Student: What is the starting design, and how does it sit on its target?

Tutor: It is a nanobody against a PilZ domain-containing protein from Nitrobacteraceae.

Target: MSEHRIAPRKRVFKAGTIEFGGGGIDCTVRNLSDTGAALSVESPAGIPSEFNLVVVSDQISRMCRVVWRKENRIGITFD

Starting binder: QVQLQESGGGLVQPGGSLRLSCAASGTSVSIHMMGWYRQAPGKERELVASIFRSGSTDYAESVEGRFTISRDNVKNTLYLQMNSLKPEDTAMYYCRDLRLNSWGQGTQVTVSS

In silico complex, binder last:
């Protein structure tokens, strides 16, 4: 029996902050699940591979890792 | 002190259009990500449109193709053009500087036949 079922991503549209090294970059949060999210950003340049994602409306503050970058979007997985 | 003042709401028939304005002071509409939120009766506030510092825009699925966020950096004003309005767009609309914990008073949009 497979134990690798991933919860379905929920389509959302929420403001978020990519926090690292005392700084922050604005984003919007899309396709949120318990295991990951897609984020819209102004530019993927300068965003580290690991950071803390903050979504104040949902009281989320979680460490995450980037798994893909494409144009103005990045995909992340939560630790 | 940051102040945001929304205007342009009103009563409109389904299929109609409105243009909302948000005059900013104490901040610039171009230095942080800005957004429009709405709150319908009995519901939580939801973000419907955002504009990044660069001018790139993003939209909630429910309004994409119908709403357009924009700004005028000279007038320091954020806009929301709302076309093809539906009854479910009825809400109080707020603008916000998404880095600051500041809200305007809101402007009411009512879409009814």
């Amino acid at each position: 029996m497979s134990e690798h079922r991933i919860a379905p991503r929920k389509r959302v549209f929420k403001a978020g902050t990519i926090e690292f090294g005392g700084g922050g970059i604005d984003c919007t949060v899309r396709n949120l699940s318990d295991t990951g999210a897609a984020l819209s950003v102004e530019s993927p340049a300068g965003i580290p591979s690991e950071f803390n994602l903050v979504v104040v409306s949902d009281q989320i503050s979680r460490m995450c890792r980037v798994v893909w970058r494409k144009e103005n979007r990045i995909g992340i997985t939560f630790d | 002190q940051v102040q945001l003042q929304e205007s342009g709401g009103g009563l409109v028939q389904p299929g109609g259009s409105l243009r909302l304005s948000c005059a900013a002071s104490g901040t610039s509409v171009s230095i942080h990500m800005m957004g429009w939120y709405r709150q319908a009766p009995g519901k939580e506030r939801e973000l419907v449109a955002s504009i990044f510092r660069s001018g790139s825009t993003d939209y909630a699925e429910s309004v994409e193709g119908r709403f357009t966020i924009s700004r005028d950096n000279v007038k320091n004003t954020l806009y929301l053009q709302m076309n093809s309005l539906k009854p479910e767009d009825t809400a109080m609309y707020y603008c916000r500087d998404l880095r600051l914990n500041s809200w305007g008073q809101g402007t009411q949009v009512t879409v009814s036949s």

Every structure and outcome here is computed, not measured. Numbering runs sequentially along each chain, without an antibody scheme.

In CDR2, binder F52 rests on target C27, V41 and E42, and S54 hydrogen-bonds to E42. Binder D58 hydrogen-bonds to target T28 and S40 and forms a salt bridge with R30. CDR1's M33 lies against target D26 and T28, while CDR3's R99 pairs with D26. The framework covers target F13 and reaches R11.

Student: With that as the template, what do binder substitutions M33T, D58L and L98F do, one in each CDR?

Tutor: The predicted effect is strongly negative, and no reliable pose emerges. Leucine cannot reproduce D58's polar bonds to target T28, S40 and R30, but the three substitutions cannot be judged separately.

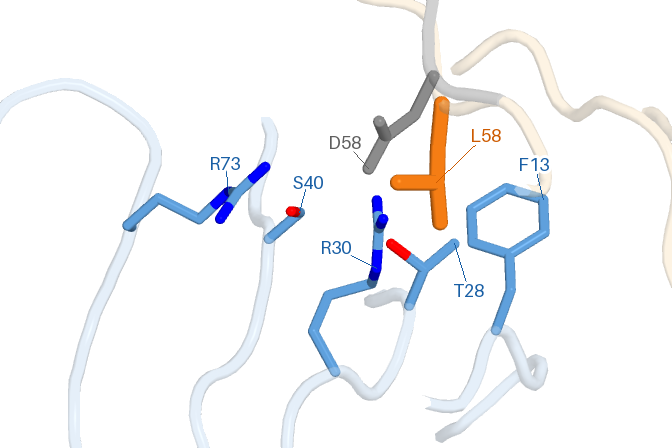
D58L overlaid on the template's pose near target T28, R30 and S40, with the old side chain gray, the new orange and target residues blue. Dashes in these pictures mark polar contacts in a single prediction; the text counts only contacts that most of the models share.

Student: What about F52I, R53S and D58P, all in CDR2?

Tutor: Their predicted effect is very negative, leaving the pose uncertain. Binder R53 only grazes target E42, so losing F52's ring or D58's carboxylate seems the likelier cause.

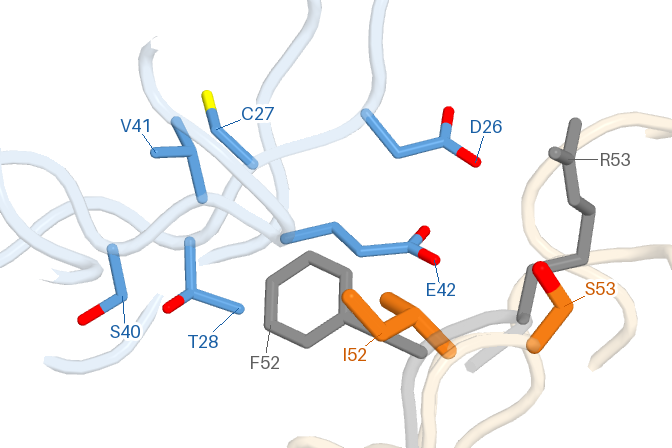
F52I and R53S overlaid on the template's pose near target C27, V41 and E42.

Student: And S50Y, F52Y and Y59N, also in CDR2?

Tutor: The predicted effect is negative. Binder Y50 reaches target A15 and T28, and Y52 hydrogen-bonds to the S40 backbone. However, the backbone bonds from binder 59 to target R30 and from S54 to E42 disappear, which may outweigh those gains.

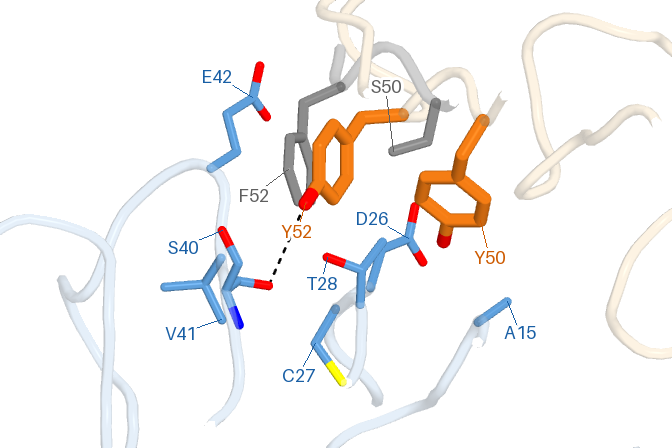
F52Y and S50Y near target A15, T28, S40 and E42.

Student: How do H32N and M33L in CDR1 fare with Y59W in CDR2?

Tutor: The predicted effect is large and negative, with no dependable pose. Binder H32 has no lasting contact, so disturbing M33 on target D26 and T28, or Y59 beside R30, is more suspect.

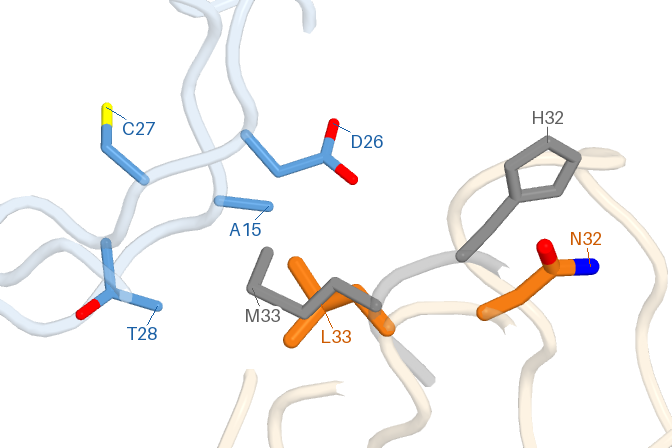
M33L and H32N near target D26 and T28.

Student: What does N101D do in CDR3?

Tutor: Its predicted effect is neutral. Neither side chain holds a contact with the target, so the added charge apparently has no partner.

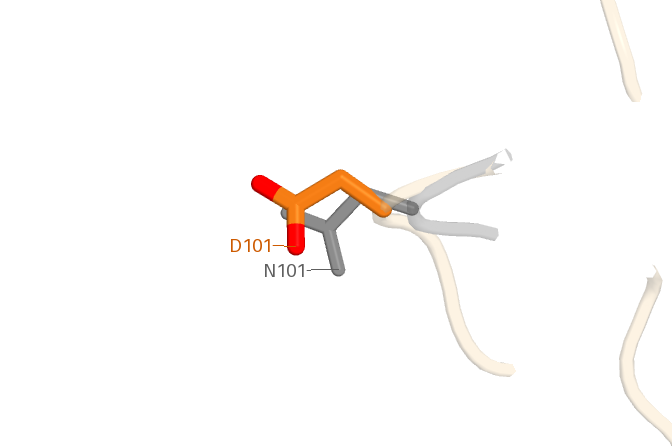
N101D, with no target residue close enough to draw.

Student: What about I31R and M33I in CDR1, with S56R in CDR2?

Tutor: The predicted effect is positive, and this mutant becomes the template. Binder S56 hardly reaches target N72, whereas the long arginine lies against it and hydrogen-bonds to S40 and the V41 backbone. Binder I33 rests on target D26 and C27, and R31 makes no steady contact. R56 is a plausible source of the gain, though it is not isolated.

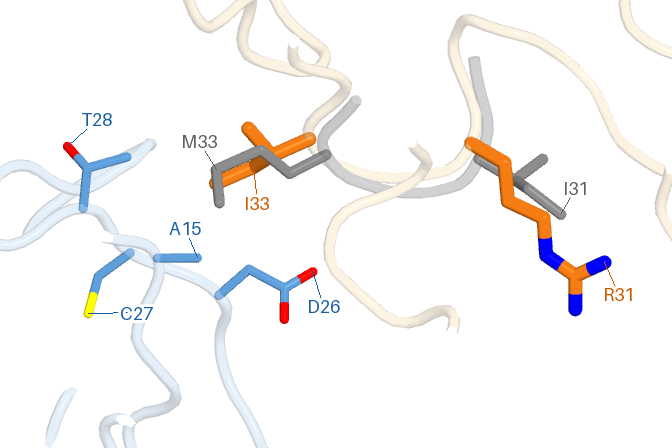
M33I and I31R near target D26, C27 and T28.

Student: What follows from I33T?

Tutor: A negative predicted effect. Threonine adds a hydrogen bond to target D26 but loses the contact with C27, suggesting that reach matters more here than a hydroxyl.

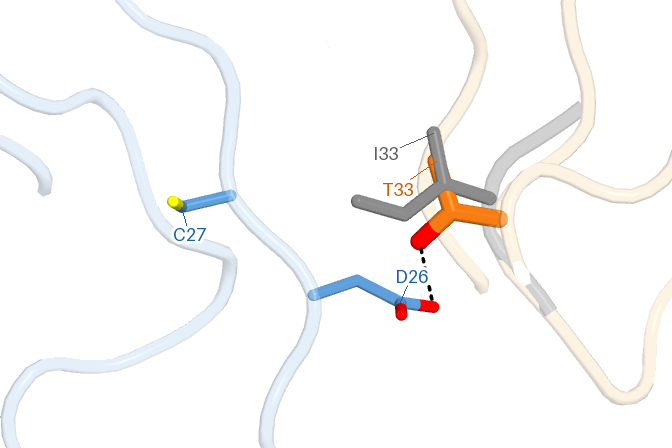
I33T beside target D26 and C27.

Student: And F52Y, S54G and D58L together in CDR2?

Tutor: The predicted effect is sharply negative, and the pose is unresolved. Glycine removes the hydroxyl facing target E42, while leucine cannot pair with target R30 and R73 as D58 does in this template. Either could contribute, as could Y52.

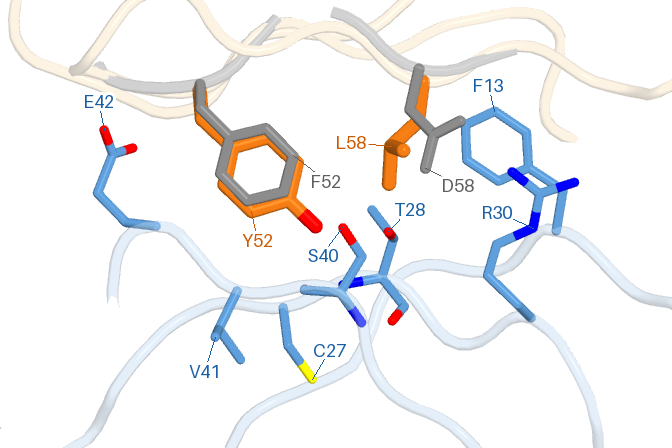
F52Y and D58L overlaid on the template's pose near target R30, S40 and E42.

Student: What does N101D do in this template?

Tutor: The predicted effect is again neutral, and the position still has no lasting contact with the target.

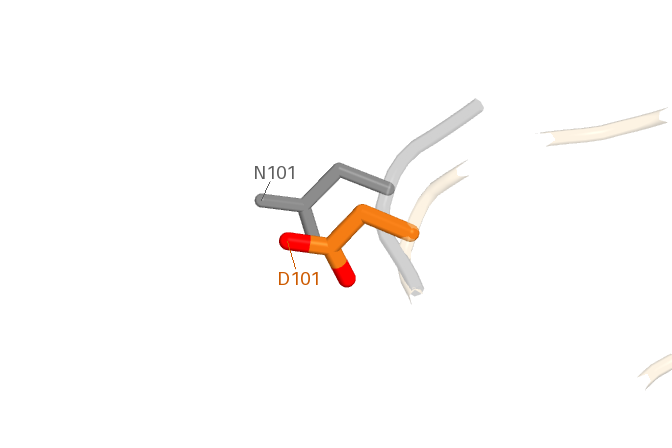
N101D, with no target residue within drawing range.

Student: How about S54H in CDR2?

Tutor: Here the predicted effect is positive, giving a new template. Histidine keeps serine's hydrogen bonds to target E42 and also packs against it, so a larger polar side chain seems to suit this glutamate. Nearby, binder F52 trades target S40 for D26 and C27, and I33 gains a backbone bond to D26.

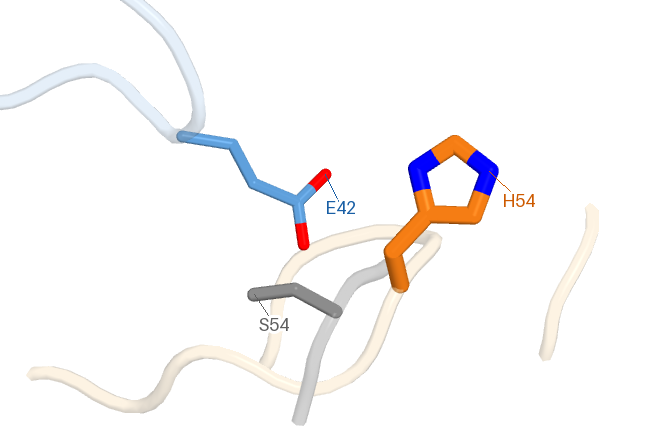
S54H beside target E42.

Student: What if I33M restores the original CDR1 residue?

Tutor: The predicted effect is negligible, so I33 stays. Methionine keeps the backbone bond to target D26 and spreads onto A15, C27 and T28 without benefit. This hints that M33I did not drive the earlier gain.

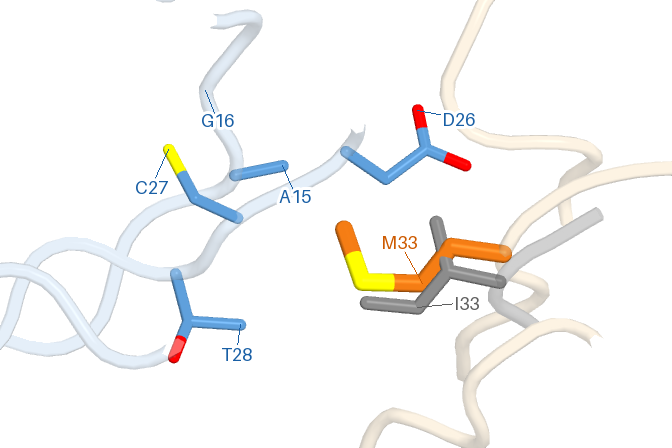
I33M near target A15, D26, C27 and T28.

Student: And L98F alone, in CDR3?

Tutor: That mutant has a neutral predicted effect. The ring extends from target A15 to D26 and T28, but binder I33 loses its backbone bond and F52 leaves D26 and C27. The gains and losses may cancel.

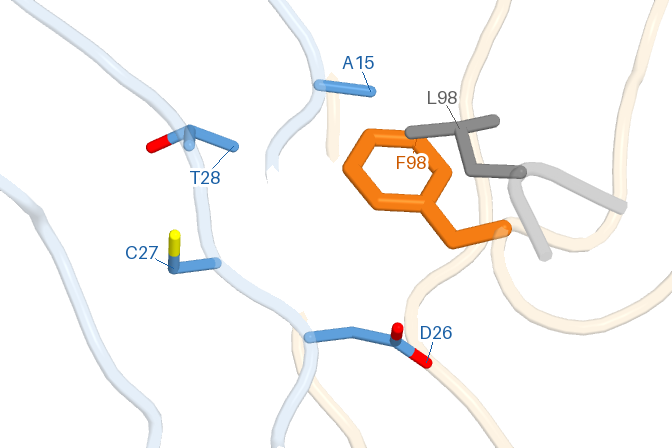
L98F near target A15, D26 and T28.

Student: What does S50E do in CDR2?

Tutor: The predicted effect is strongly negative. Where serine only brushes target F13 and T28, glutamate hydrogen-bonds to T28, but the pose shifts and binder D58 loses its bonds to T28 and S40. The two acids may compete for one polar patch.

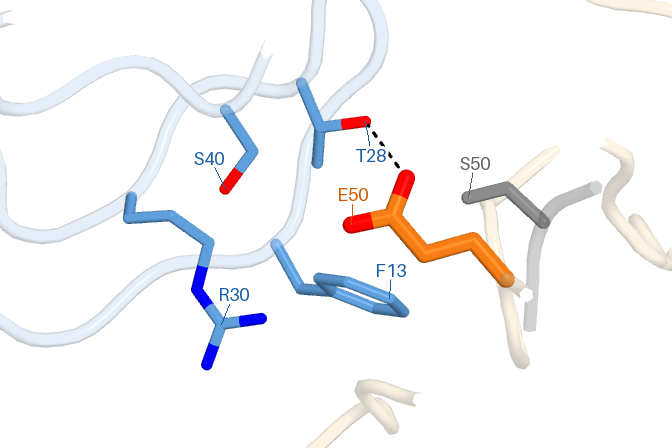
S50E near target F13, T28, R30 and S40.

Student: What about F52L and D58P in CDR2, with R99N in CDR3?

Tutor: A heavily negative effect is predicted, with no trustworthy pose. The mutant gives up the ring on target C27 and V41, the carboxylate at T28 and S40, and the charge paired with D26. Their individual costs are unknown.

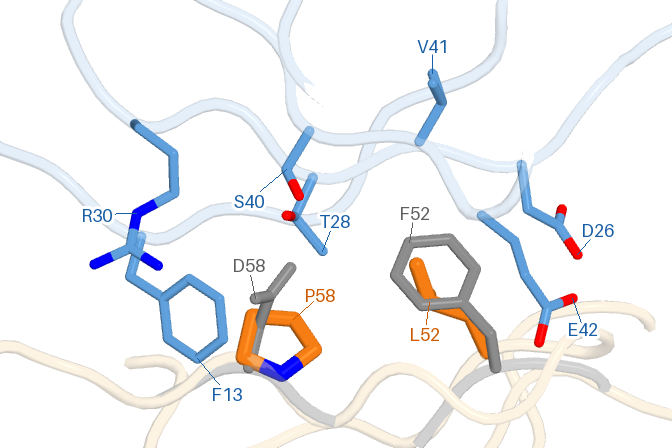
F52L and D58P overlaid on the template's pose near target T28, S40 and V41.

Student: And F52L, R53L and Y59D, all in CDR2?

Tutor: The predicted effect is again very negative, without a settled pose, even though binder D58 remains. Leucine may cover target C27 and V41 less well than F52, or Y59D may disturb the backbone bond to R30.

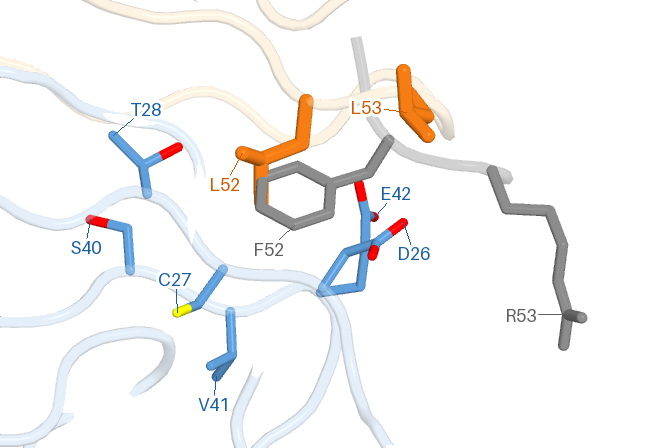
F52L and R53L near target C27, V41 and E42.

Student: How does I33R in CDR1 combine with S50I and D58E in CDR2?

Tutor: Overall the predicted effect is neutral, so the template stands. Binder R33 forms a salt bridge with target D26, and I50 rests on F13 and T28. E58 preserves the bonds to target T28 and S40 and pairs with R30. Binder F52 loses target V41 and L98 loses A15, perhaps offsetting this.

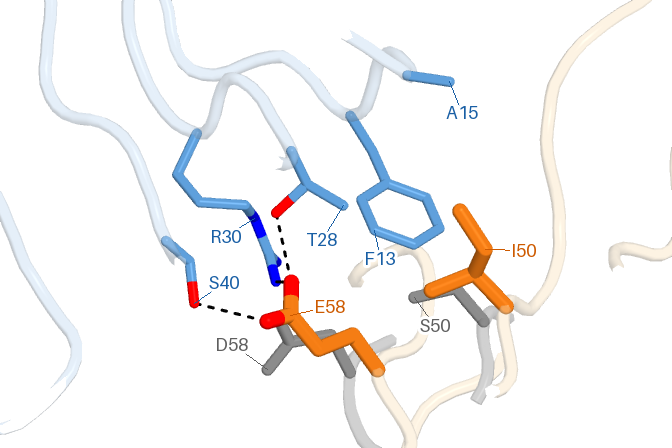
D58E and S50I near target F13, T28, R30 and S40.

Student: What about I33V alone?

Tutor: Its predicted effect is large and negative. Valine still touches target D26, but the backbone bond to it goes, as does a hydrogen bond from binder H54 to target E42. Like threonine, it may be too short, though the contacts do not fully explain so large a drop.

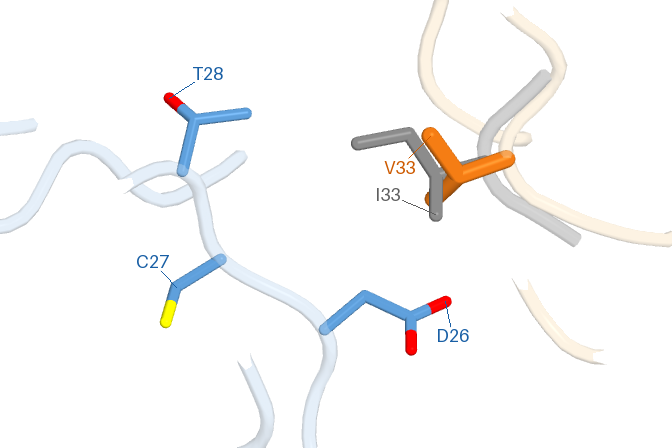
I33V near target D26, C27 and T28.

Student: And G55D in CDR2?

Tutor: The predicted effect is negative. The backbone bond to target E42 survives, so the contacts offer no explanation. The new acid might repel E42, or the turn may need glycine's flexibility.

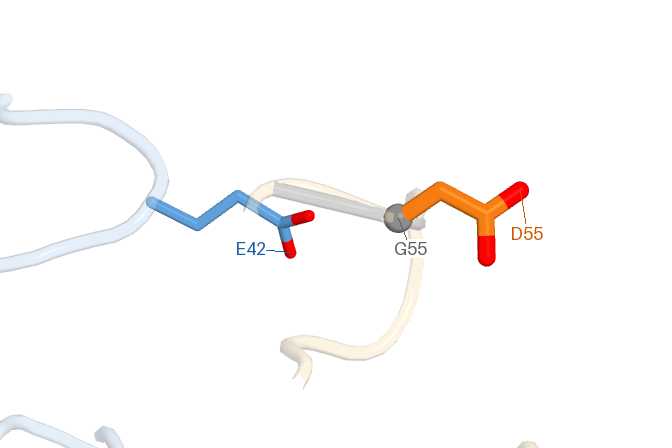
G55D beside target E42.

Student: Which design comes out best?

Tutor: The template carrying I31R, M33I, S54H and S56R. The predicted effect relative to the start is strongly positive, with moderate confidence in the modelled interface.

Final binder: QVQLQESGGGLVQPGGSLRLSCAASGTSVSRHIMGWYRQAPGKERELVASIFRHGRTDYAESVEGRFTISRDNVKNTLYLQMNSLKPEDTAMYYCRDLRLNSWGQGTQVTVSS

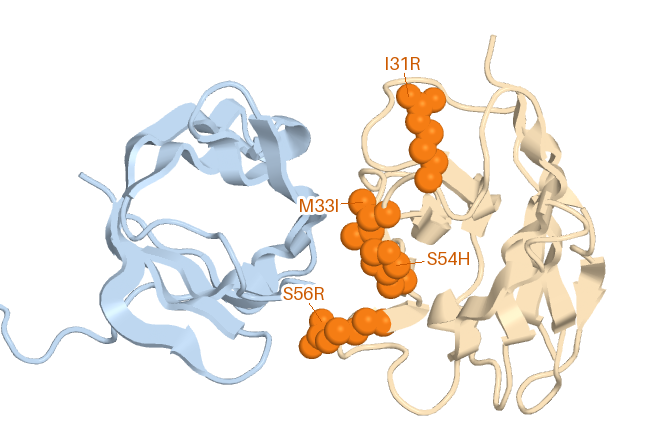
The final complex, with the target pale blue, the binder pale orange and side chains that differ from the start as orange spheres.

Student: So what does this target want from a binder?

Tutor: The predictions favor an interface centered on CDR2. That means histidine at binder 54 against target E42, glycine at 55, and probably arginine at 56, reaching S40 and N72. They also favor keeping F52 over target C27 and V41 and an acid at 58 for T28 and S40, although these two positions change only alongside others.

Beside target D26, binder 33 does best with some length: isoleucine, methionine or, in one combination, arginine. Binder R99 on target D26, Y59 on R30, L47 on F13 and E61 on R11 complete the modelled interface, though their separate contributions are unknown.

The predictions disfavor valine or threonine at 33, glutamate at 50 and aspartate at 55. A new contact offers little when it displaces the hydrogen bonds already holding the pose.